# Side-chain recognition between a minibinder and a TsaA-like domain

A protein surface built largely from loops poses a mixed chemical problem. Exposed backbone groups call for hydrogen bonds, while prolines, aromatic rings and charged side chains each need a different kind of partner. A 74-residue minibinder faced such a site on a TsaA-like domain-containing protein. All structures and effects on binding described here came from computational prediction, not from laboratory measurement.

Target sequence: MFLLKQIGVIRSPFKSPSECPFQGRFSQERFTIELFPEYEEGLKDIETCTHLIVLYWLDRANRDRLIAIPPFDKREHGVFATRSPHRPNPIGFSVVKLLEVRGRELVVEGLDAVDGTPVVDIKPYSSKIDCVENARIGWFEEV

Starting binder: GSRENYQIDDLSEEELEEVLRYFGRKYPEESGEEVERALKLSEEEKREALKRIFMRHWFESHYLHLEEVLERNR

Predicted complex (target, then binder):
């Protein structure tokens, strides 16, 4: 048995994937990550991190896909060589800037999630560990 | 919609314009000028512009699904 625990929810100005923000500044939108009370202790020292990795659940995804066909390229790609949400475990991945901590609430920039999106995990972003310069996705760079 | 793998090559000109306008609103600094220019061009040129714009942003968002963009604009 493999079970994930939802630790919180994203509060977003977007109520559905189809909504378009009229502000027009994707990277400037503020989101709130609200942790459930039972996980609040896990936020100790979170305010010392400038950036976080947020893992969240794209609950509207089709979980039966192993192949992605991008809208701009007719070739098939295995979903694990893409970031398509339509995959067996539709985990969203974002590196966000932490702007403010308000108890169990984290105010951040850099998400693209709809309101109510479940949060699975949060980790500090480390440029020494998490950044690989010159990494490539070969098929994508040839399109 | 029931189509889960929409292709830009299959869009009507009306659909191309709807998706282009969506990108112009969502990414005005990155893609807005290109969108405005493309909306004045031929259907084939709109299609090619949309492919470039979609590709530019595809890895940046989990919700860039052609089907959802079209449903929102209807």
């Amino acid at each position: 048995m493999f079970l994930l625990k939802q630790i919180g929810v994203i509060r977003s100005p977007f109520k559905s994937p189809s909504e378009c923000p009229f502000q027009g500044r994707f990277s400037q939108e503020r989101f709130t990550i609200e942790l459930f009370p039972e996980y609040e202790e896990g936020l100790k020292d979170i305010e010392t991190c400038t950036h976080l990795i947020v893992l969240y659940w794209l609950d509207r995804a089709n979980r039966d896909r192993l192949i992605a066909i991008p809208p701009f390229d007719k070739r098939e790609h295995g979903v694990f060589a893409t970031r398509s949400p339509h995959r067996p475990n539709p985990i969203g991945f974002s590196v966000v800037k932490l702007l403010e901590v308000r108890g169990r609430e984290l105010v951040v920039e850099g998400l693209d999630a709809v309101d109510g999106t479940p949060v699975v995990d949060i980790k500090p972003y480390s440029s020494k560990i998490d950044c690989v310069e010159n990494a490539r996705i070969g098929w994508f760079e040839e399109v | 919609g029931s189509r889960e793998n929409y292709q830009i090559d299959d869009l009507s000109e009306e659909e191309l314009e709807e998706v282009l306008r969506y990108f112009g609103r969502k990414y005005p600094e990155e893609s807005g000028e290109e969108v405005e220019r493309a909306l004045k061009l031929s259907e084939e040129e709109k299609r090619e512009a949309l492919k470039r714009i979609f590709m530019r942003h595809w890895f940046e968002s989990h919700y860039l699904h052609l089907e959802e963009v079209l449903e929102r604009n209807r």

Each step mutated the baseline, meaning the best binder up to that point.

## 1. Arg72→Lys

Arg72→Lys left predicted affinity about the same. In binder helix 4, arginine had packed against target Ser18 and Glu19 and hydrogen-bonded to the Ser18 backbone. Lysine exchanged that bond for a salt bridge to Glu19, apparently an even trade, and was not kept.

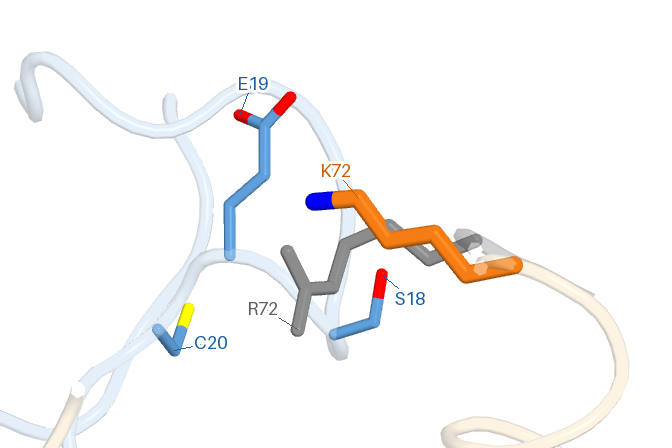
Arg72→Lys, with the old side chain gray, the new one orange, and target Ser18, Glu19 and Cys20 blue. Dashes in these pictures mark polar contacts in a single prediction; the description keeps to bonds found in a majority of the models.

## 2. Glu29→Lys

Glu29→Lys made no appreciable difference to predicted binding. Neither side chain at this helix 2 position held a lasting contact with the target, which probably explained why a charge reversal was tolerated. Glutamate stayed.

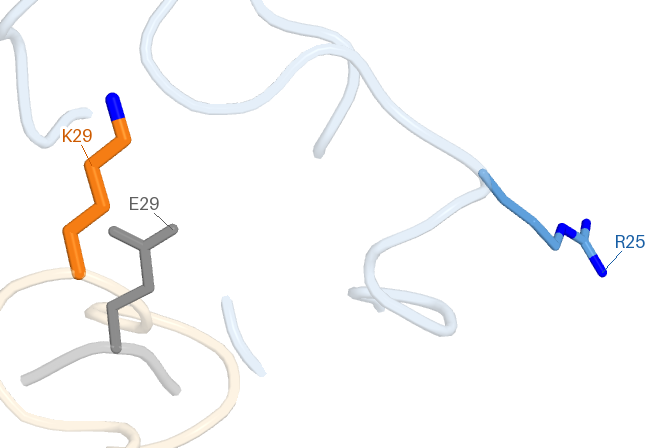
Glu29→Lys, shown with target Arg25.

## 3. Ser61→Asn

With Ser61→Asn, the modelled interaction was about as strong as before. The helix 4 serine had hydrogen-bonded to target Asp112, whereas asparagine only rested against it. Binder Arg72 also let go of target Ser18. These losses carried no evident cost, and the baseline stood.

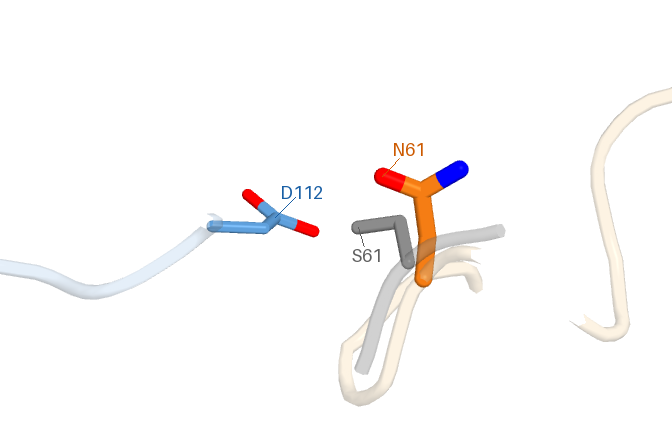
Ser61→Asn beside target Asp112.

## 4. Met55→Ile/His65→Tyr

Met55→Ile/His65→Tyr brought a predicted gain and became the baseline. In helix 3, isoleucine touched the same hydrophobic target residues as methionine: Phe72, Phe140 and Val143. In helix 4, histidine had lain against target Pro85 and His86, but tyrosine met Pro17 and Ser18.

The binder shifted, and its Lys26 gained a salt bridge to target Asp112 while its Glu4 lost one to target Arg65. Aromatic rings often pack well against proline, but this step alone could not assign credit to either mutation.

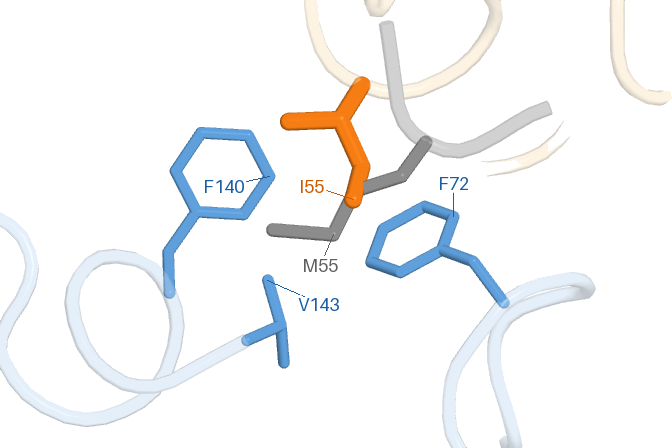
Met55→Ile among target Phe72, Phe140 and Val143.

## 5. Glu60→Arg

After Glu60→Arg, predicted affinity decreased. The helix 4 glutamate had formed a salt bridge with target Arg83 and packed against Leu58 and Pro85. Arginine found no stable partner, and the binder moved, losing contacts that included its Asp9 salt bridge to target Lys74. Replacing attraction to Arg83 with repulsion was the likely cause, and glutamate was retained.

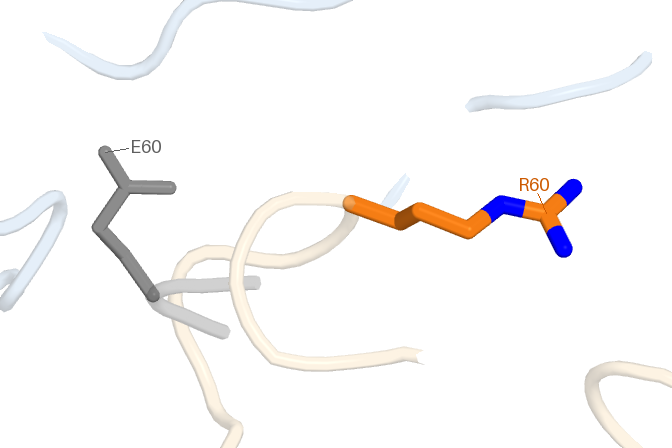
Glu60→Arg, with the old binder laid onto the new pose and no target residue near enough to draw.

## 6. Trp58→Asn/Tyr65→Ile

Trp58→Asn/Tyr65→Ile produced a large predicted loss and was discarded. Tryptophan, in the loop before helix 4, had covered target Phe72, Thr82, Arg83, Ile137, Trp139 and Phe140, while tyrosine had contacted target Pro17 and Ser18. The mutant could not be placed reliably on the target, so its contacts were unknown, and neither mutation could be blamed individually.

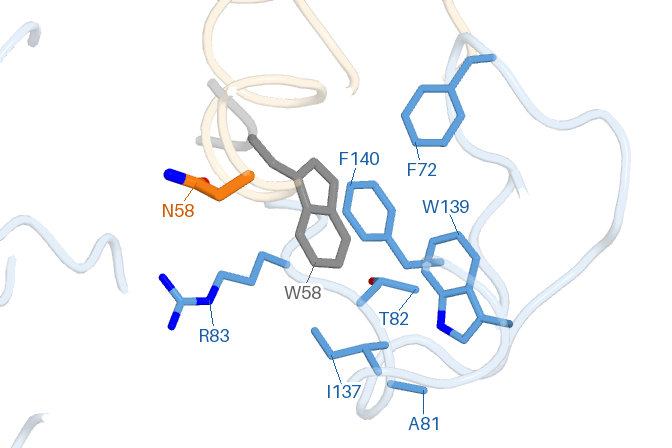
Trp58→Asn, with target residues including Phe72, Arg83, Trp139 and Phe140.

## 7. Arg72→Ala

Arg72→Ala weakened predicted binding, so arginine remained. In this baseline it had only grazed target Ser18, which alanine also touched, so local contacts explained little. The binder did shift, drawing its Trp58 away from target Thr82 and Arg83. Since lysine had been tolerated earlier, a long, positive side chain may have helped here.

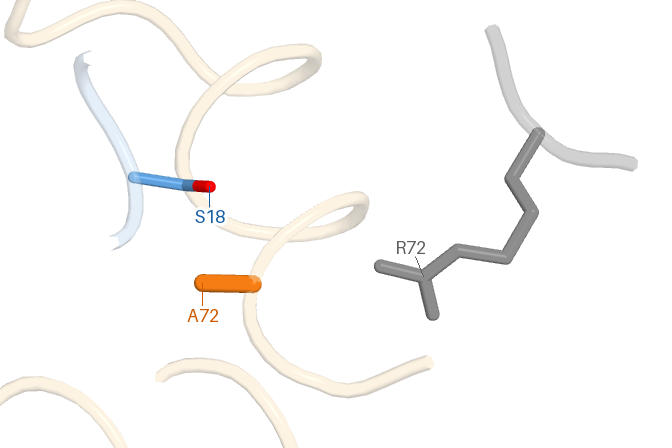
Arg72→Ala near target Ser18, with the old binder laid onto the new pose.

## 8. Lys26→Arg

Lys26→Arg gave neither a predicted gain nor a loss. Arginine preserved the salt bridge from helix 1 to target Asp112 and added hydrogen bonds with target Ser27 and the Leu111 backbone. The shared positive charge seemed to matter more than the extra bonds, and lysine stayed.

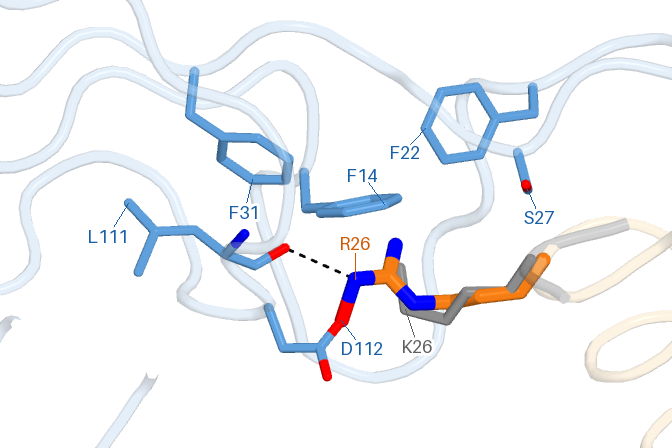
Lys26→Arg, with target residues including Ser27, Leu111 and Asp112.

## 9. Glu68→Tyr

With Glu68→Tyr, the modelled interaction got weaker. The helix 4 glutamate had hydrogen-bonded to target Ser16 and Ser18, including the latter's backbone. Tyrosine gave up these bonds to lie against target Pro17 and His86, and the binder shifted, breaking its Lys26 salt bridge to target Asp112. The bulky ring probably fitted this polar niche poorly, and the mutation was dropped.

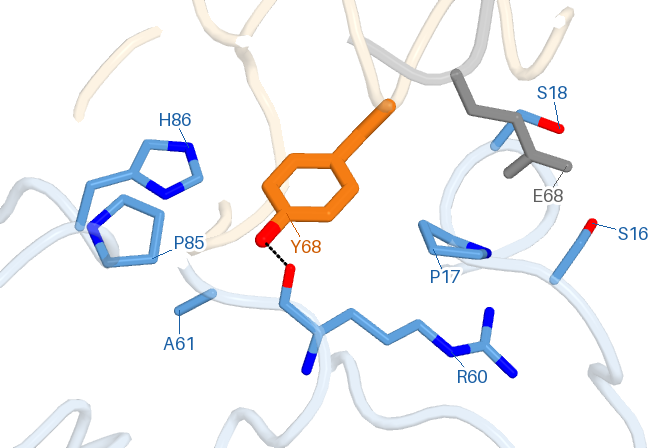
Glu68→Tyr, with target residues including Ser16, Pro17, Ser18 and His86.

## 10. Trp58→Asp

Trp58→Asp increased predicted affinity and was carried forward. Of the tryptophan's broad footprint, aspartate retained only target Arg83 and Phe140, while binder Tyr63 gained contact with target Pro70. A negative charge near Arg83 may have helped, although no salt bridge appeared.

The large ring was evidently dispensable. The loss in step 6 might therefore have reflected the mutation at position 65, asparagine's lack of charge, or both.

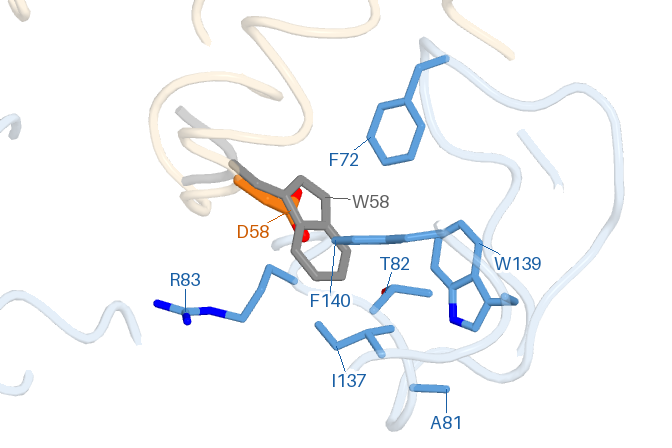
Trp58→Asp, with target residues including Phe72, Arg83, Trp139 and Phe140.

## 11. Ile55→Met

Ile55→Met made predicted binding stronger, returning the starting residue to the baseline. Both side chains touched target Phe72, Phe140 and Val143, so their partners did not explain the difference. Flexible methionine perhaps conformed to this patch better than branched isoleucine. The result also suggested that Tyr65 had supplied the gain in step 4, though position 58 had changed in between.

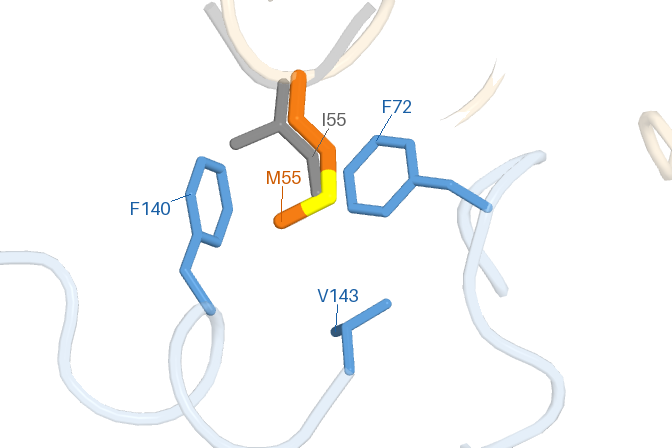
Ile55→Met among target Phe72, Phe140 and Val143.

## 12. Leu64→Lys

Leu64→Lys led to a predicted loss and was set aside. From helix 4, leucine had reached target Leu58 and Pro85. Lysine kept only Pro85, and binder Tyr63 separated from target Pro70. A charged side chain was presumably a poor match for this nonpolar surface.

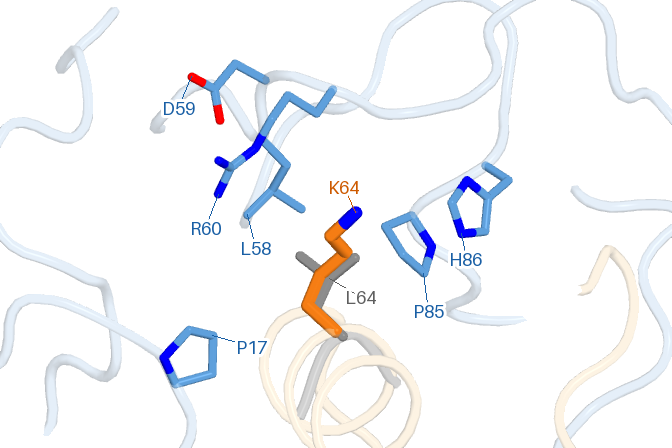
Leu64→Lys, with target residues including Leu58 and Pro85.

## 13. Glu68→Ser

Under Glu68→Ser, predicted affinity held roughly steady, and the baseline was unchanged. Serine maintained a hydrogen bond to the target's Ser18 backbone and nestled against Pro17 and Ser18. Set beside the tyrosine result, this implied that reaching that backbone mattered more than carrying a negative charge.

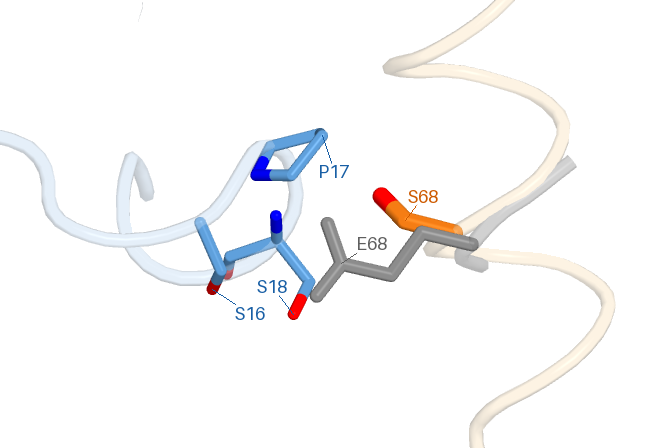
Glu68→Ser beside target Ser16, Pro17 and Ser18.

## 14. Glu67→Trp

Glu67→Trp decreased predicted affinity. Both residues at this helix 4 position packed against target His86, but only glutamate hydrogen-bonded to it. Binder Gln7 also lost its bond to the target's Asp73 backbone, and binder Tyr63 its contact with target Pro70. Added bulk apparently could not replace these interactions, so glutamate was kept.

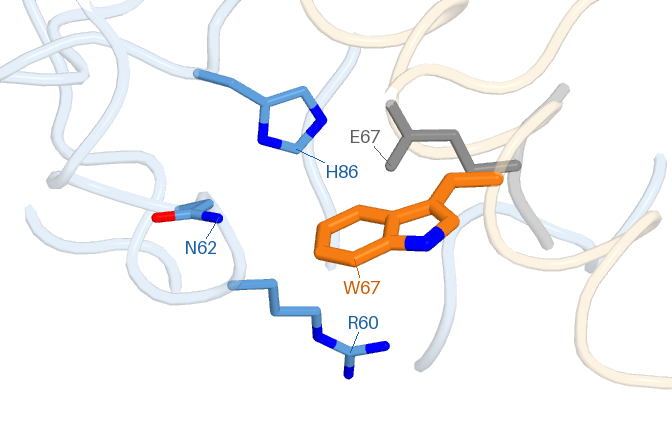
Glu67→Trp, shown with target Arg60, Asn62 and His86.

## 15. Glu4→Asp

Glu4→Asp had little effect on predicted binding. In the binder's N-terminal loop, glutamate had only brushed target Arg65, whereas aspartate formed a salt bridge with it. Such ion pairs often compete with water, which may explain the lack of benefit. The mutation was not adopted.

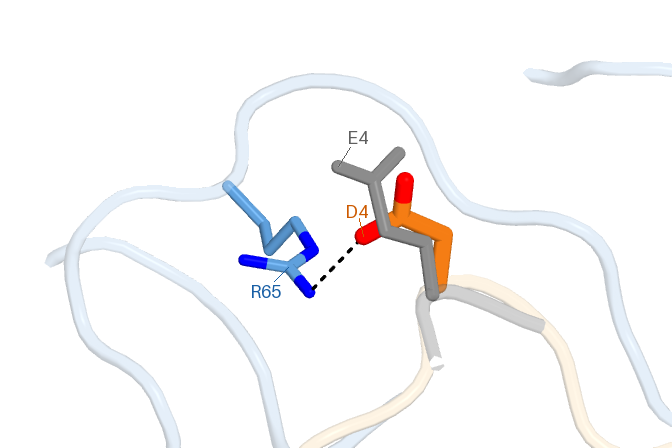
Glu4→Asp beside target Arg65.

## 16. Arg25→Phe

Arg25→Phe left the modelled interaction at about the same strength. The helix 1 arginine had leaned on target Phe22, and phenylalanine extended that contact to target Pro21 and Phe26. Binder Arg21 also reached Phe22, but binder Gln7 lost its bond to the target's Asp73 backbone, possibly offsetting the wider packing. Arginine stayed.

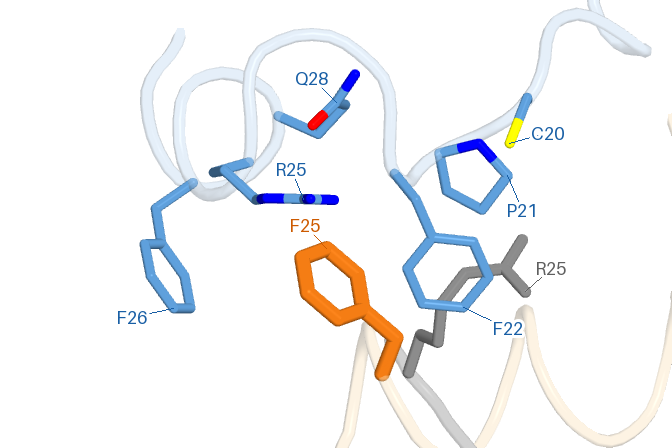
Binder Arg25→Phe, with target residues including Pro21, Phe22 and Phe26.

## What the target favored

The best design was the baseline from step 11. It differed from the start only by Trp58→Asp/His65→Tyr, yet its predicted binding was far stronger.

Final binder: GSRENYQIDDLSEEELEEVLRYFGRKYPEESGEEVERALKLSEEEKREALKRIFMRHDFESHYLYLEEVLERNR

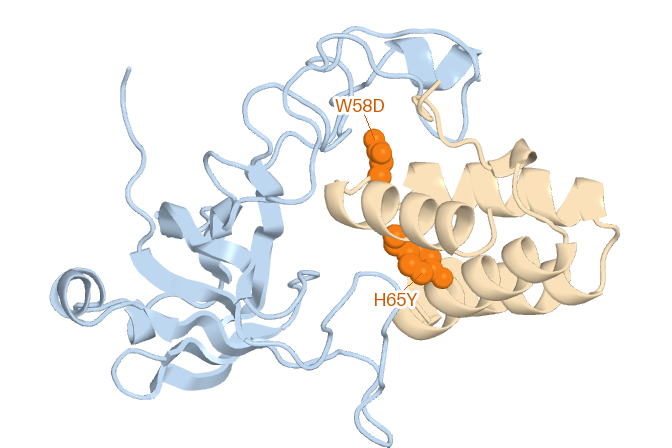
The final complex, with the target pale blue, the binder pale orange, and side chains that differ from the start as orange spheres.

In this confidently modelled interface, binder Gln7 and Ile8 hydrogen-bonded to the target backbone around Pro71, and binder Phe54 packed against target Pro71 and Phe72. Binder His62 bonded to target Asp112, while binder Tyr63 lay among the target's prolines. None of these positions was varied.

Among the binder positions tested, the predictions favored flexible, hydrophobic methionine at 55, aspartate at 58 and glutamate at 60 near target Arg83, nonpolar leucine at 64, and probably tyrosine at 65 against target Pro17. They also favored hydrogen-bonding side chains at 67 and 68, facing target His86 and Ser18, and a long, basic residue at 72.

The predictions argued against positive charge at 60 or 64, large aromatic rings at 67 or 68, alanine at 72, and asparagine at 58 combined with isoleucine at 65. Extra contacts at 4, 25 and 26 brought no clear predicted gain, suggesting that matching the local chemistry mattered more than touching more of the target.